Client: The target is a DUF3846 domain-containing protein from Lachnospiraceae: MVKTIKITTGNQISIVELLDWSLKEKAKAIGAEYLEVVRTKRMYDFFGDMVVMLIDDSGFAENKPVNPVASYFYGVDEHGGIIAGDILLGMERSPYNFPLKHPEAVKRLLMERFPSLWEV

The starting nanobody, numbered sequentially along its chain, is: QVQLQESGGGLEQPGGSLRLSCATSGVTSSIYAIGWYRQAPGKQRELVATFITKIKINYADFVEGRFTISRDNAKNTVYLQMNGLRPEDTAVYYCHASGISLDQIILVDYWGQGTQVTVSS

Structure prediction before any mutation:
């Protein structure tokens, strides 16, 4: 069992448990067939570490709802692009990615920095 | 704040043409979709055409190839070219934009005041 953070298109943040860190289990957690790893300067500046988003690479093409938090970290104000669908947070050491080291601390950071954002 | 200003509405005959314009101003950097809705009296507002990001364009089925959405990024303006106008196209046409509020990280909608299009029967 591994733990990480899921952020939904409805601004819900949760710690989720996966059976393992396989592509199948990560994709299942967000209802995707294929994943893409997204990392941006905004994410690095915010987290101070190589935190990445794992996204549905077909979410936009399949007209999934816009994910406001993911789109913010993606940089929608810089390039107009958005992220669609639910996402996972992970760590990256290229070419590999891993679950978050401290999902409880990352969740606390996000909730403290955006105290009015999250839905139950 | 985003402001949307429509223009180009008016009276036309069936089969005629109009071009609607939507000028955008204010803080537009987080807008990811912009387009047109319409509302006839006593009916619900309905999508006509929209750009999503830079490349995806959606048209309502009733458009049937008669309307074309386009944009001029240098002028911050989105257009709706309306050809083959019919009496059932009579409505108030609204410019609409979808964005993400960067300070609250929530979805926001922006609406113009509307422009009347009237197609005589």
């Amino acid at each position: 069992m591994v733990k990480t953070i899921k952020i939904t298109t409805g601004n819900q943040i949760s710690i989720v448990e996966l059976l393992d860190w396989s592509l199948k289990e990560k994709a299942k957690a967000i209802g995707a067939e294929y994943l893409e790893v997204v990392r941006t300067k905004r994410m690095y500046d915010f987290f101070g570490d190589m935190v990445v988003m794992l996204i549905d690479d077909s979410g936009f093409a399949e007209n999934k709802p816009v994910n406001p938090v993911a789109s913010y970290f993606y940089g929608v104000d810089e390039h107009g692009g958005i992220i669609a669908g639910d996402i996972l947070l992970g760590m990256e050491r290229s070419p590999y990615n891993f679950p978050l080291k401290h999902p409880e601390a990352v969740k606390r950071l996000l909730m403290e920095r955006f105290p009015s954002l999250w839905e139950v | 704040q985003v402001q949307l200003q429509e223009s180009g509405g008016g009276l036309e005959q069936p089969g005629g043409s109009l071009r609607l314009s939507c000028a955008t101003s204010g803080v537009t950097s987080s807008i990811y979709a912009i387009g047109w809705y319409r509302q006839a009296p006593g009916k619900q507002r309905e999508l006509v055409a929209t750009f999503i990001t830079k490349i995806k364009i959606n048209y309502a089925d009733f458009v049937e190839g008669r309307f074309t959405i386009s944009r001029d990024n240098a002028k911050n303006t989105v257009y709706l070219q309306m050809n083959g106008l019919r009496p059932e196209d009579t409505a108030v046409y609204y410019c609409h934009a979808s964005g993400i509020s960067l300070d609250q990280i929530i979805l926001v909608d922006y609406w113009g005041q509307g422009t009347q299009v009237t197609v005589s029967s």

Consultant: All structures and binding effects here are model predictions, not experimental findings.

Client: The first trial makes S30Q and L107P in the binder. S30, in CDR1, grazes target V76 and D77; L107, in CDR3, rests on target V66 and P68. Is predicted binding tighter or looser?

Consultant: Much looser, by prediction, with no reliable pose. Proline may distort CDR3, though either edit could be responsible.

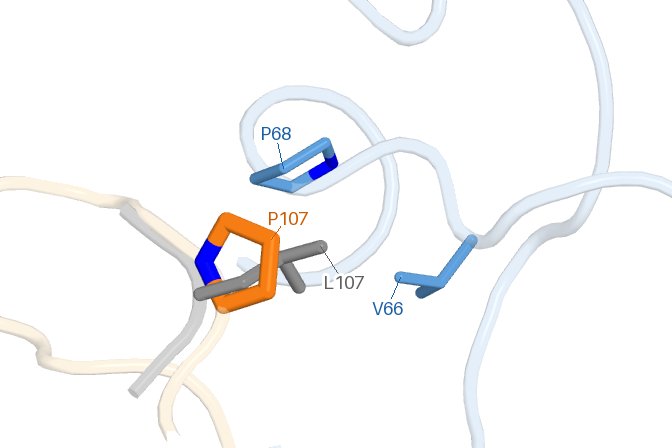
L107P beside target V66 and P68, with old side chains gray, new ones orange and target residues blue in all close-ups. These views use one predicted model apiece and draw its polar contacts as dashes; the text follows the consensus of the predictions, so the two can differ.

Client: Next come T53S and L107I. T53, in CDR2, lies against target F60, and L107 on target V66 and P68. How would you characterise the impact on the bound state?

Consultant: It is predicted to be stabilised, making this the best design so far. S53 keeps F60 and hydrogen-bonds to the target backbone at G80 and I82, perhaps because serine fits closer. I107 holds P68, and binder I55 now meets F60. Both edits carry forward and share the credit.

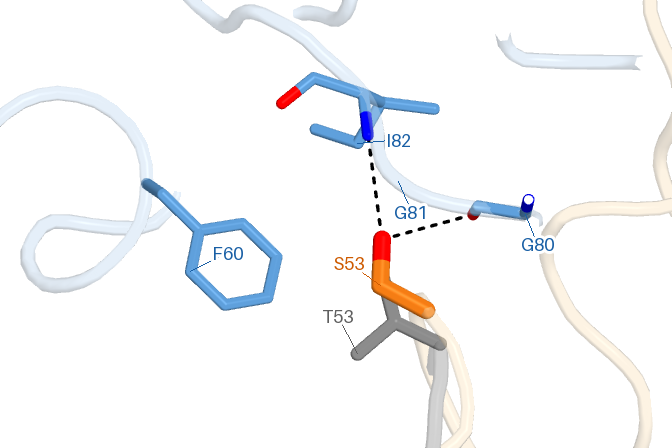
T53S with target F60, G80, G81 and I82.

Client: Now I100F and I105Y, in CDR3. I100 touches target V76; I105 sits among target P68, V69, Y72, F114 and L117, its backbone bonded to N11. True or false: the binder is now predicted to bind less well than the best design so far.

Consultant: True, far less well in the prediction, and no dependable pose emerges. The aromatic rings may be too bulky for these hydrophobic sites.

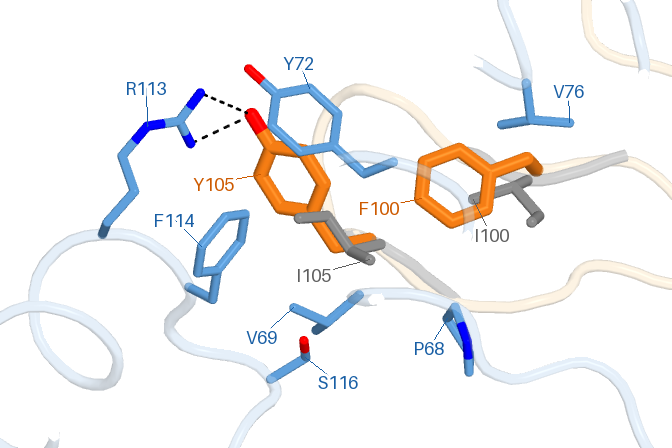
I105Y and I100F near target V69, Y72, V76 and F114.

Client: S53A removes the hydroxyl near target G80 and I82, and L102N replaces a CDR3 leucine against target D77. Is weaker binding predicted?

Consultant: Yes, it is predicted to be much weaker. A53 keeps only F60, and N102 shifts to Y72. Binder S30, I100 and I105 also lose their links to D77, V76 and N11, suggesting a disturbance across several loops.

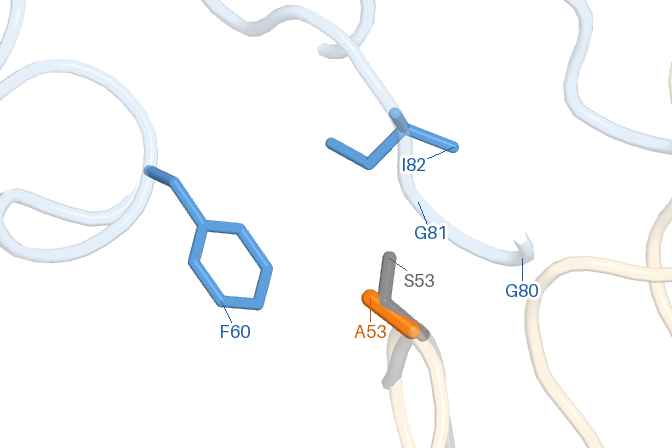
S53A with target F60, G80, G81 and I82.

Client: Consider S30D and K56R. S30 now leans on target D77. K56, in CDR2, lies on target F60 and hydrogen-bonds to N63 and the backbone of F60 and A61. Does the model predict a stronger binder or a weaker one?

Consultant: A weaker one, as modelled. R56 touches F60 and A61 without those hydrogen bonds, so positive charge alone seems insufficient. D30 only brushes V76 and D77, whose like charge may repel it.

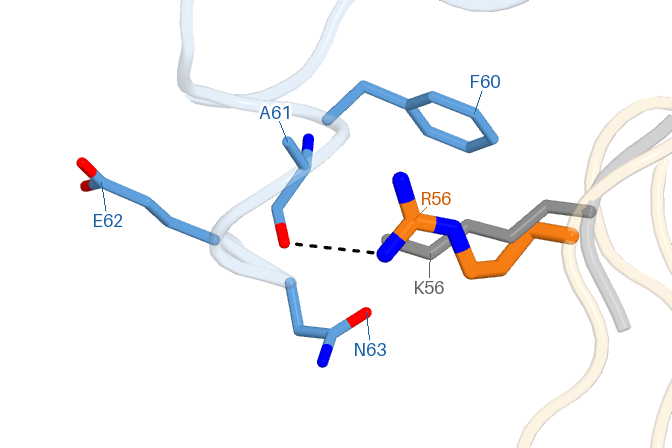
K56R beside target F60, A61 and N63.

Client: How's binding affected by I52V, K56I and N58H, all in CDR2? I52, like K56, contacts target F60, while N58 skims target N63.

Consultant: Very negatively, the model suggests. V52 and I56 still meet F60 and H58 stays marginal, but binder I55 loses F60. Isoleucine cannot supply lysine's hydrogen bonds, a plausible part of the cost.

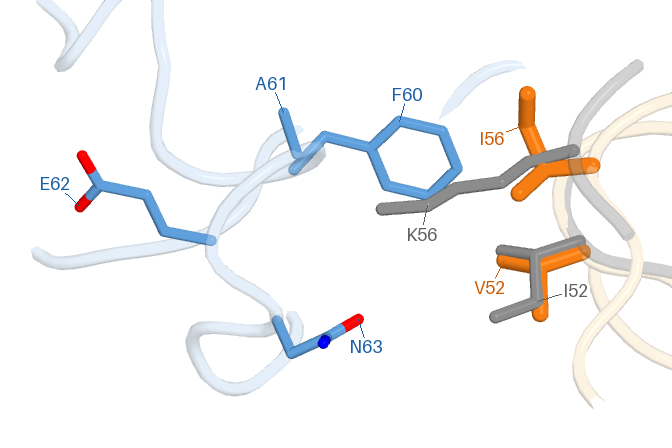
K56I and I52V around target F60, A61 and N63.

Client: Tighter or looser with S53N, beside target F60, G80 and I82, and I105L, in the hydrophobic patch around target V69?

Consultant: Looser is the prediction. N53 touches F60, G81 and I82, keeping the I82 bond but not the G80 one. L105 loses only P68. These similar residues may simply fit less precisely.

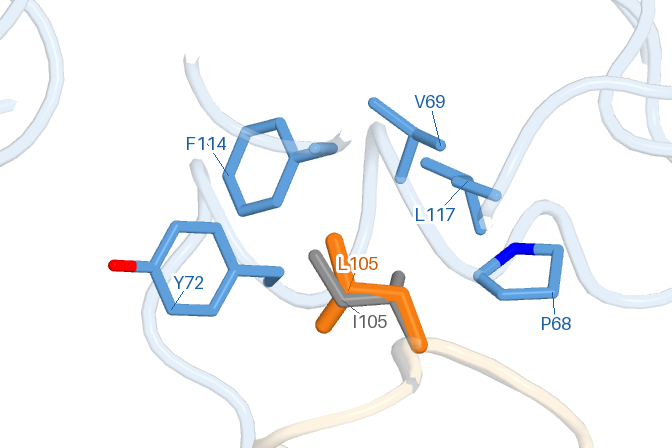
I105L among target P68, V69, Y72, F114 and L117.

Client: S53A returns, removing the hydroxyl near target G80, with L102Y replacing the leucine on target D77. What happens to the bound state?

Consultant: It is predicted to be greatly destabilised. Y102 meets Y72 and D77 and hydrogen-bonds to D77 and the V76 backbone. But A53 loses serine's bonds, binder S30 and I55 lose their contacts, and binder I100 moves from V76 to S71. Local gains apparently fail to cover those losses.

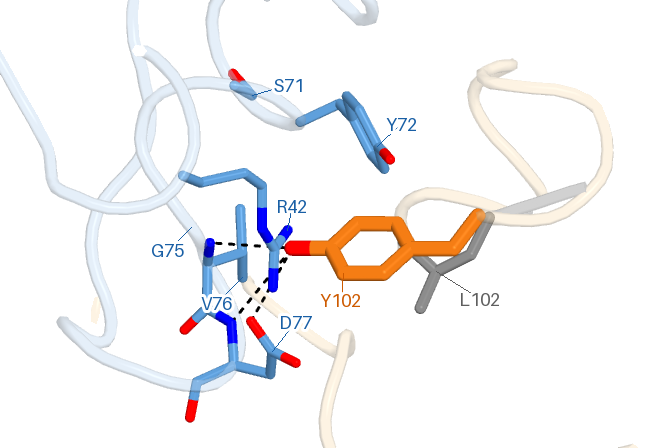
L102Y with target Y72, V76 and D77.

Client: Take S53D, at the serine bonded to target G80 and I82, and I106P, at a CDR3 residue grazing target N11 and P68. True or false: predicted binding falls below that of the best design so far.

Consultant: True, far below in the model. D53 bonds to the G81 backbone instead, and P106 merely brushes L117. Binder S30 loses D77, and K56 its A61 bond. Burying a charge beside F60 or stiffening CDR3 here could each be costly.

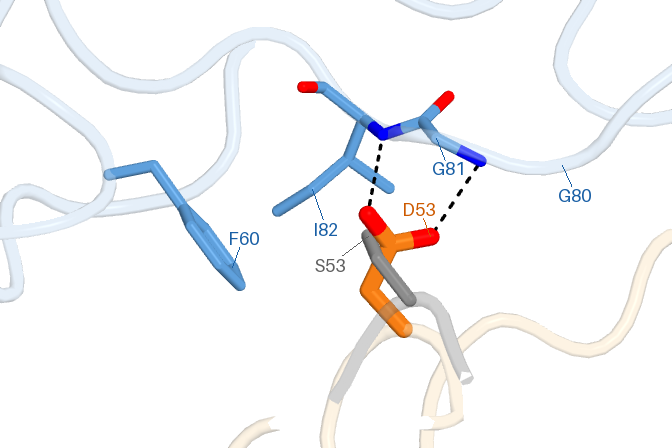
S53D with target F60, G80, G81 and I82.

Client: Is weaker binding predicted with Y32L and N58L? Y32, in CDR1, rests on target V66 and I82; N58 hardly reaches target N63.

Consultant: Yes, the prediction is far weaker, with no credible pose. Since N58 contributes little contact, losing the broad tyrosine ring is the likelier cause.

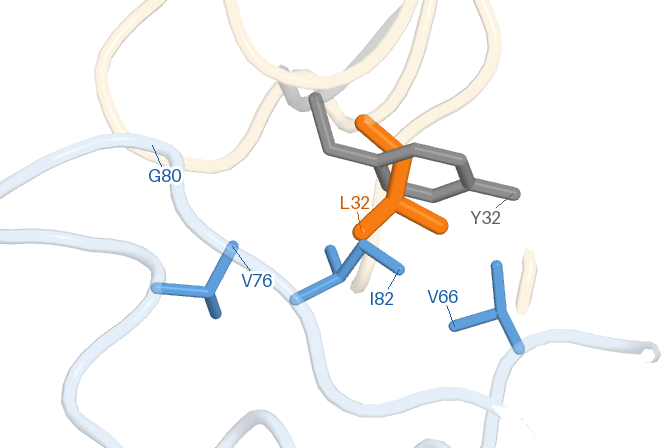
Y32L overlaid on the earlier pose, with target V66, V76 and I82.

Client: Next are I105P and I106T. I105 fills the patch around target V69 and bonds to N11; I106 just skims target N11 and P68. Stronger or weaker?

Consultant: Stronger, by prediction, and both edits join the best design so far. P105 keeps V69, Y72 and F114 but gives up N11, P68 and L117; T106 grazes P68, and binder S30 loses D77. Contacts don't explain the gain, though proline might hold the loop in a suitable shape.

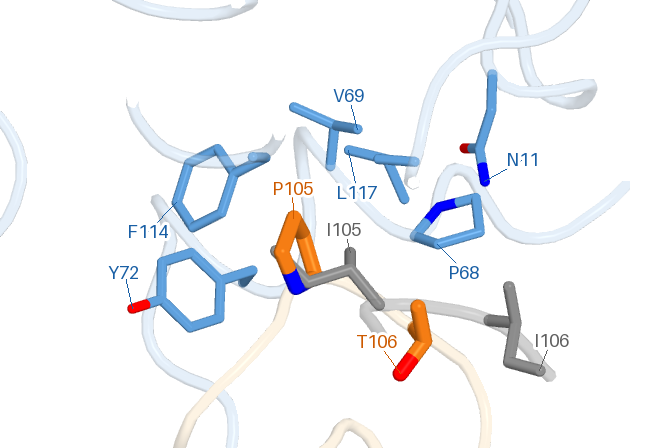
I105P and I106T near target P68, V69, Y72 and F114.

Client: How's binding affected by Q104R and D109N in CDR3? Q104 brushes target Y72 and F114, and D109 has no lasting contact.

Consultant: It isn't, really, according to the model, so neither is kept. R104 hydrogen-bonds to the target's P115 backbone, while N109 stays unengaged. An exposed bond may gain little over bonding to water.

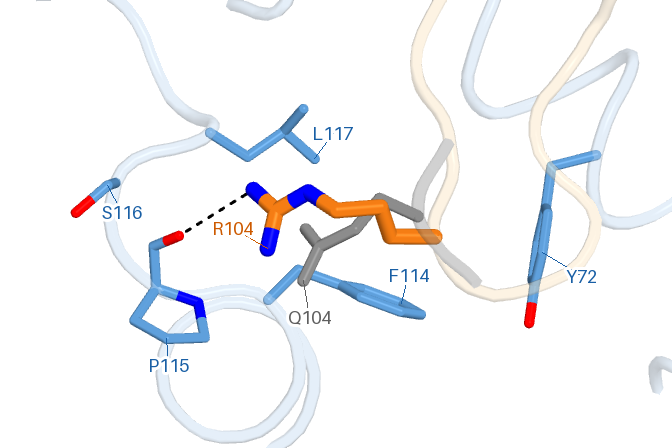
Q104R near target Y72, F114 and P115.

Client: S53T and P105I restore starting residues. S53 currently just contacts target F60, and P105 sits on target V69, Y72 and F114. Tighter or looser?

Consultant: Looser, as computed. T53 keeps F60, I105 regains N11, P68 and L117, and binder S30 regains D77. The added contacts don't account for the decline, which supports serine and proline as a pair.

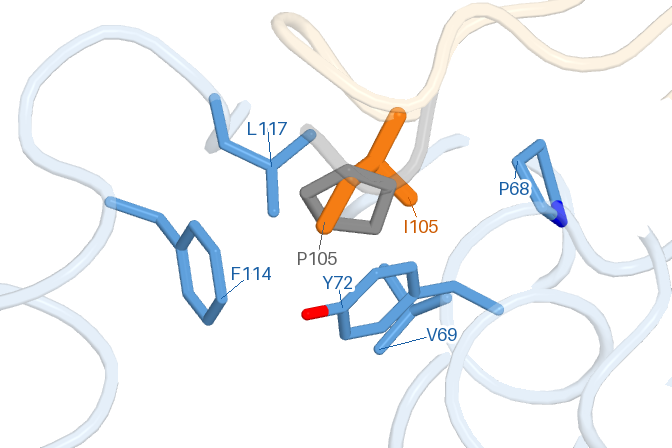
P105I among target P68, V69, Y72, F114 and L117.

Client: Y32V shrinks the residue on target V66 and I82, and I107V the one on target P68. How does the bound state respond?

Consultant: The model has it greatly destabilised. V32 keeps I82 but trades V66 for V76, which binder I100 loses; V107 retains P68. Smaller side chains probably leave this surface underfilled.

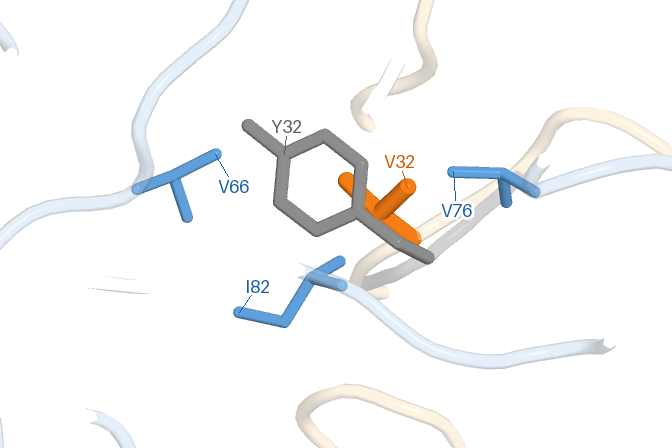
Y32V with target V66, V76 and I82.

Client: Now I34M in CDR1, with S101D and Q104R in CDR3. I34 has no lasting contact, S101 skims target Y72, and Q104 skims Y72 and F114. True or false: it is expected to bind less well than the best design so far.

Consultant: False; it is predicted to bind better, and all three edits carry forward. R104 hydrogen-bonds through its backbone to target S116. Neither M34 nor D101 steadily touches the target, so any help is probably indirect. Q104R brought no gain alongside D109N, so arginine cannot take sole credit.

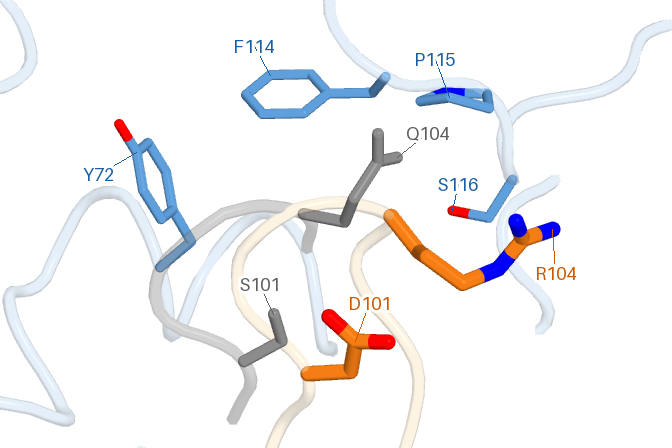
Q104R and S101D near target Y72, F114 and S116.

Client: Is weaker binding expected with K56W and I100H? K56 bonds to target F60, A61 and N63, and I100 contacts target V76.

Consultant: Yes, it is predicted to be much weaker, and the pose is unreliable. Tryptophan cannot mimic lysine's amine, and histidine may suit V76 poorly.

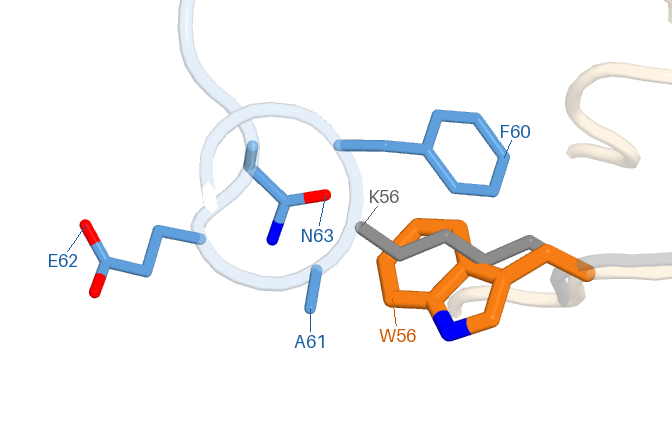
K56W overlaid on the earlier pose, with target F60, A61 and N63.

Client: N58D alters the residue skimming target N63, and R104Q the one bonded to target S116. Stronger or weaker?

Consultant: Neither; predicted binding is equivalent, and the best design so far stands. D58 remains marginal, Q104 rests on F114 instead of bonding to S116, and binder K56 loses its A61 bond. Arginine seems dispensable here.

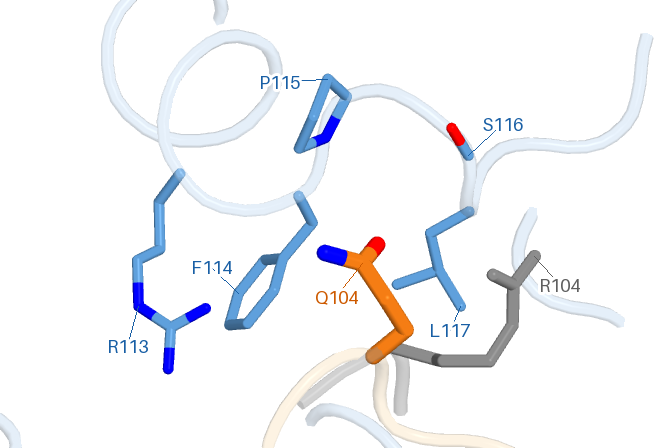
R104Q near target F114, P115 and S116.

Client: How's binding affected by R104S and P105M? Both old residues bond through their backbones to target S116; P105 also bonds to target N11 and contacts P68, V69 and F114.

Consultant: Negatively, by prediction. S104 keeps a bond to S116; M105 loses its own but adds Y72, and binder S53 gains a bond to I82. Losing proline's rigidity could outweigh these additions.

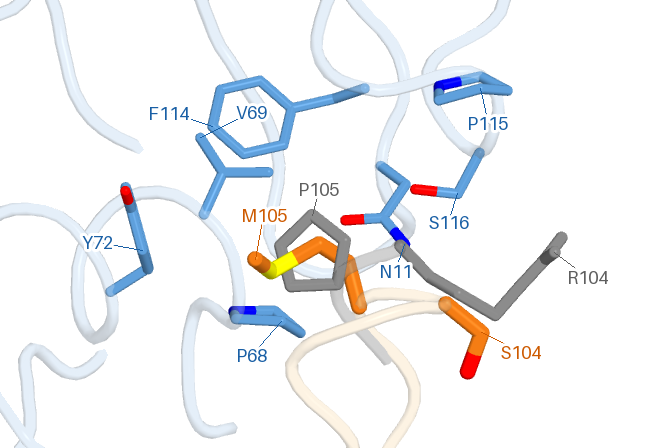
P105M and R104S with target V69, Y72, F114 and S116.

Client: Which design is best overall?

Consultant: The one with I34M, T53S, S101D, Q104R, I105P, I106T and L107I. It has a confidently modelled interface and is predicted to bind far better than the start: QVQLQESGGGLEQPGGSLRLSCATSGVTSSIYAMGWYRQAPGKQRELVATFISKIKINYADFVEGRFTISRDNAKNTVYLQMNGLRPEDTAVYYCHASGIDLDRPTIVDYWGQGTQVTVSS

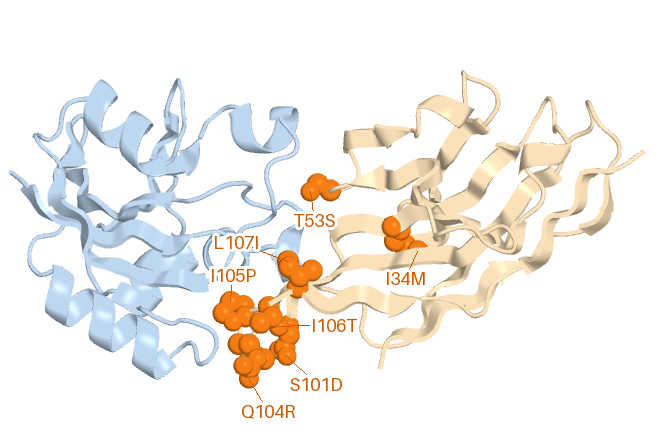
The final complex, target pale blue and binder pale orange, with changed side chains as orange spheres.

Client: What does this target want from a binder?

Consultant: The predictions favor surrounding target F60 with binder I52, I55, a small serine at 53 that can reach the G80 backbone, and a lysine at 56 bonding to F60, A61 and N63. They favor a broad Y32 over target V66 and I82. In CDR3, they favor aliphatic residues at 100, 102 and 107, against target V76, Y72 and D77, and V66 and P68, respectively, plus proline at 105 on P68, V69 and F114. Binder positions 58 and 104 look more tolerant.

Because edits came in groups, the cautions are tentative: avoid replacing K56, shrinking Y32, putting aromatic rings at 100, 102 or 105, or placing proline at 106 or 107. Extra contacts alone do not ensure better predicted binding.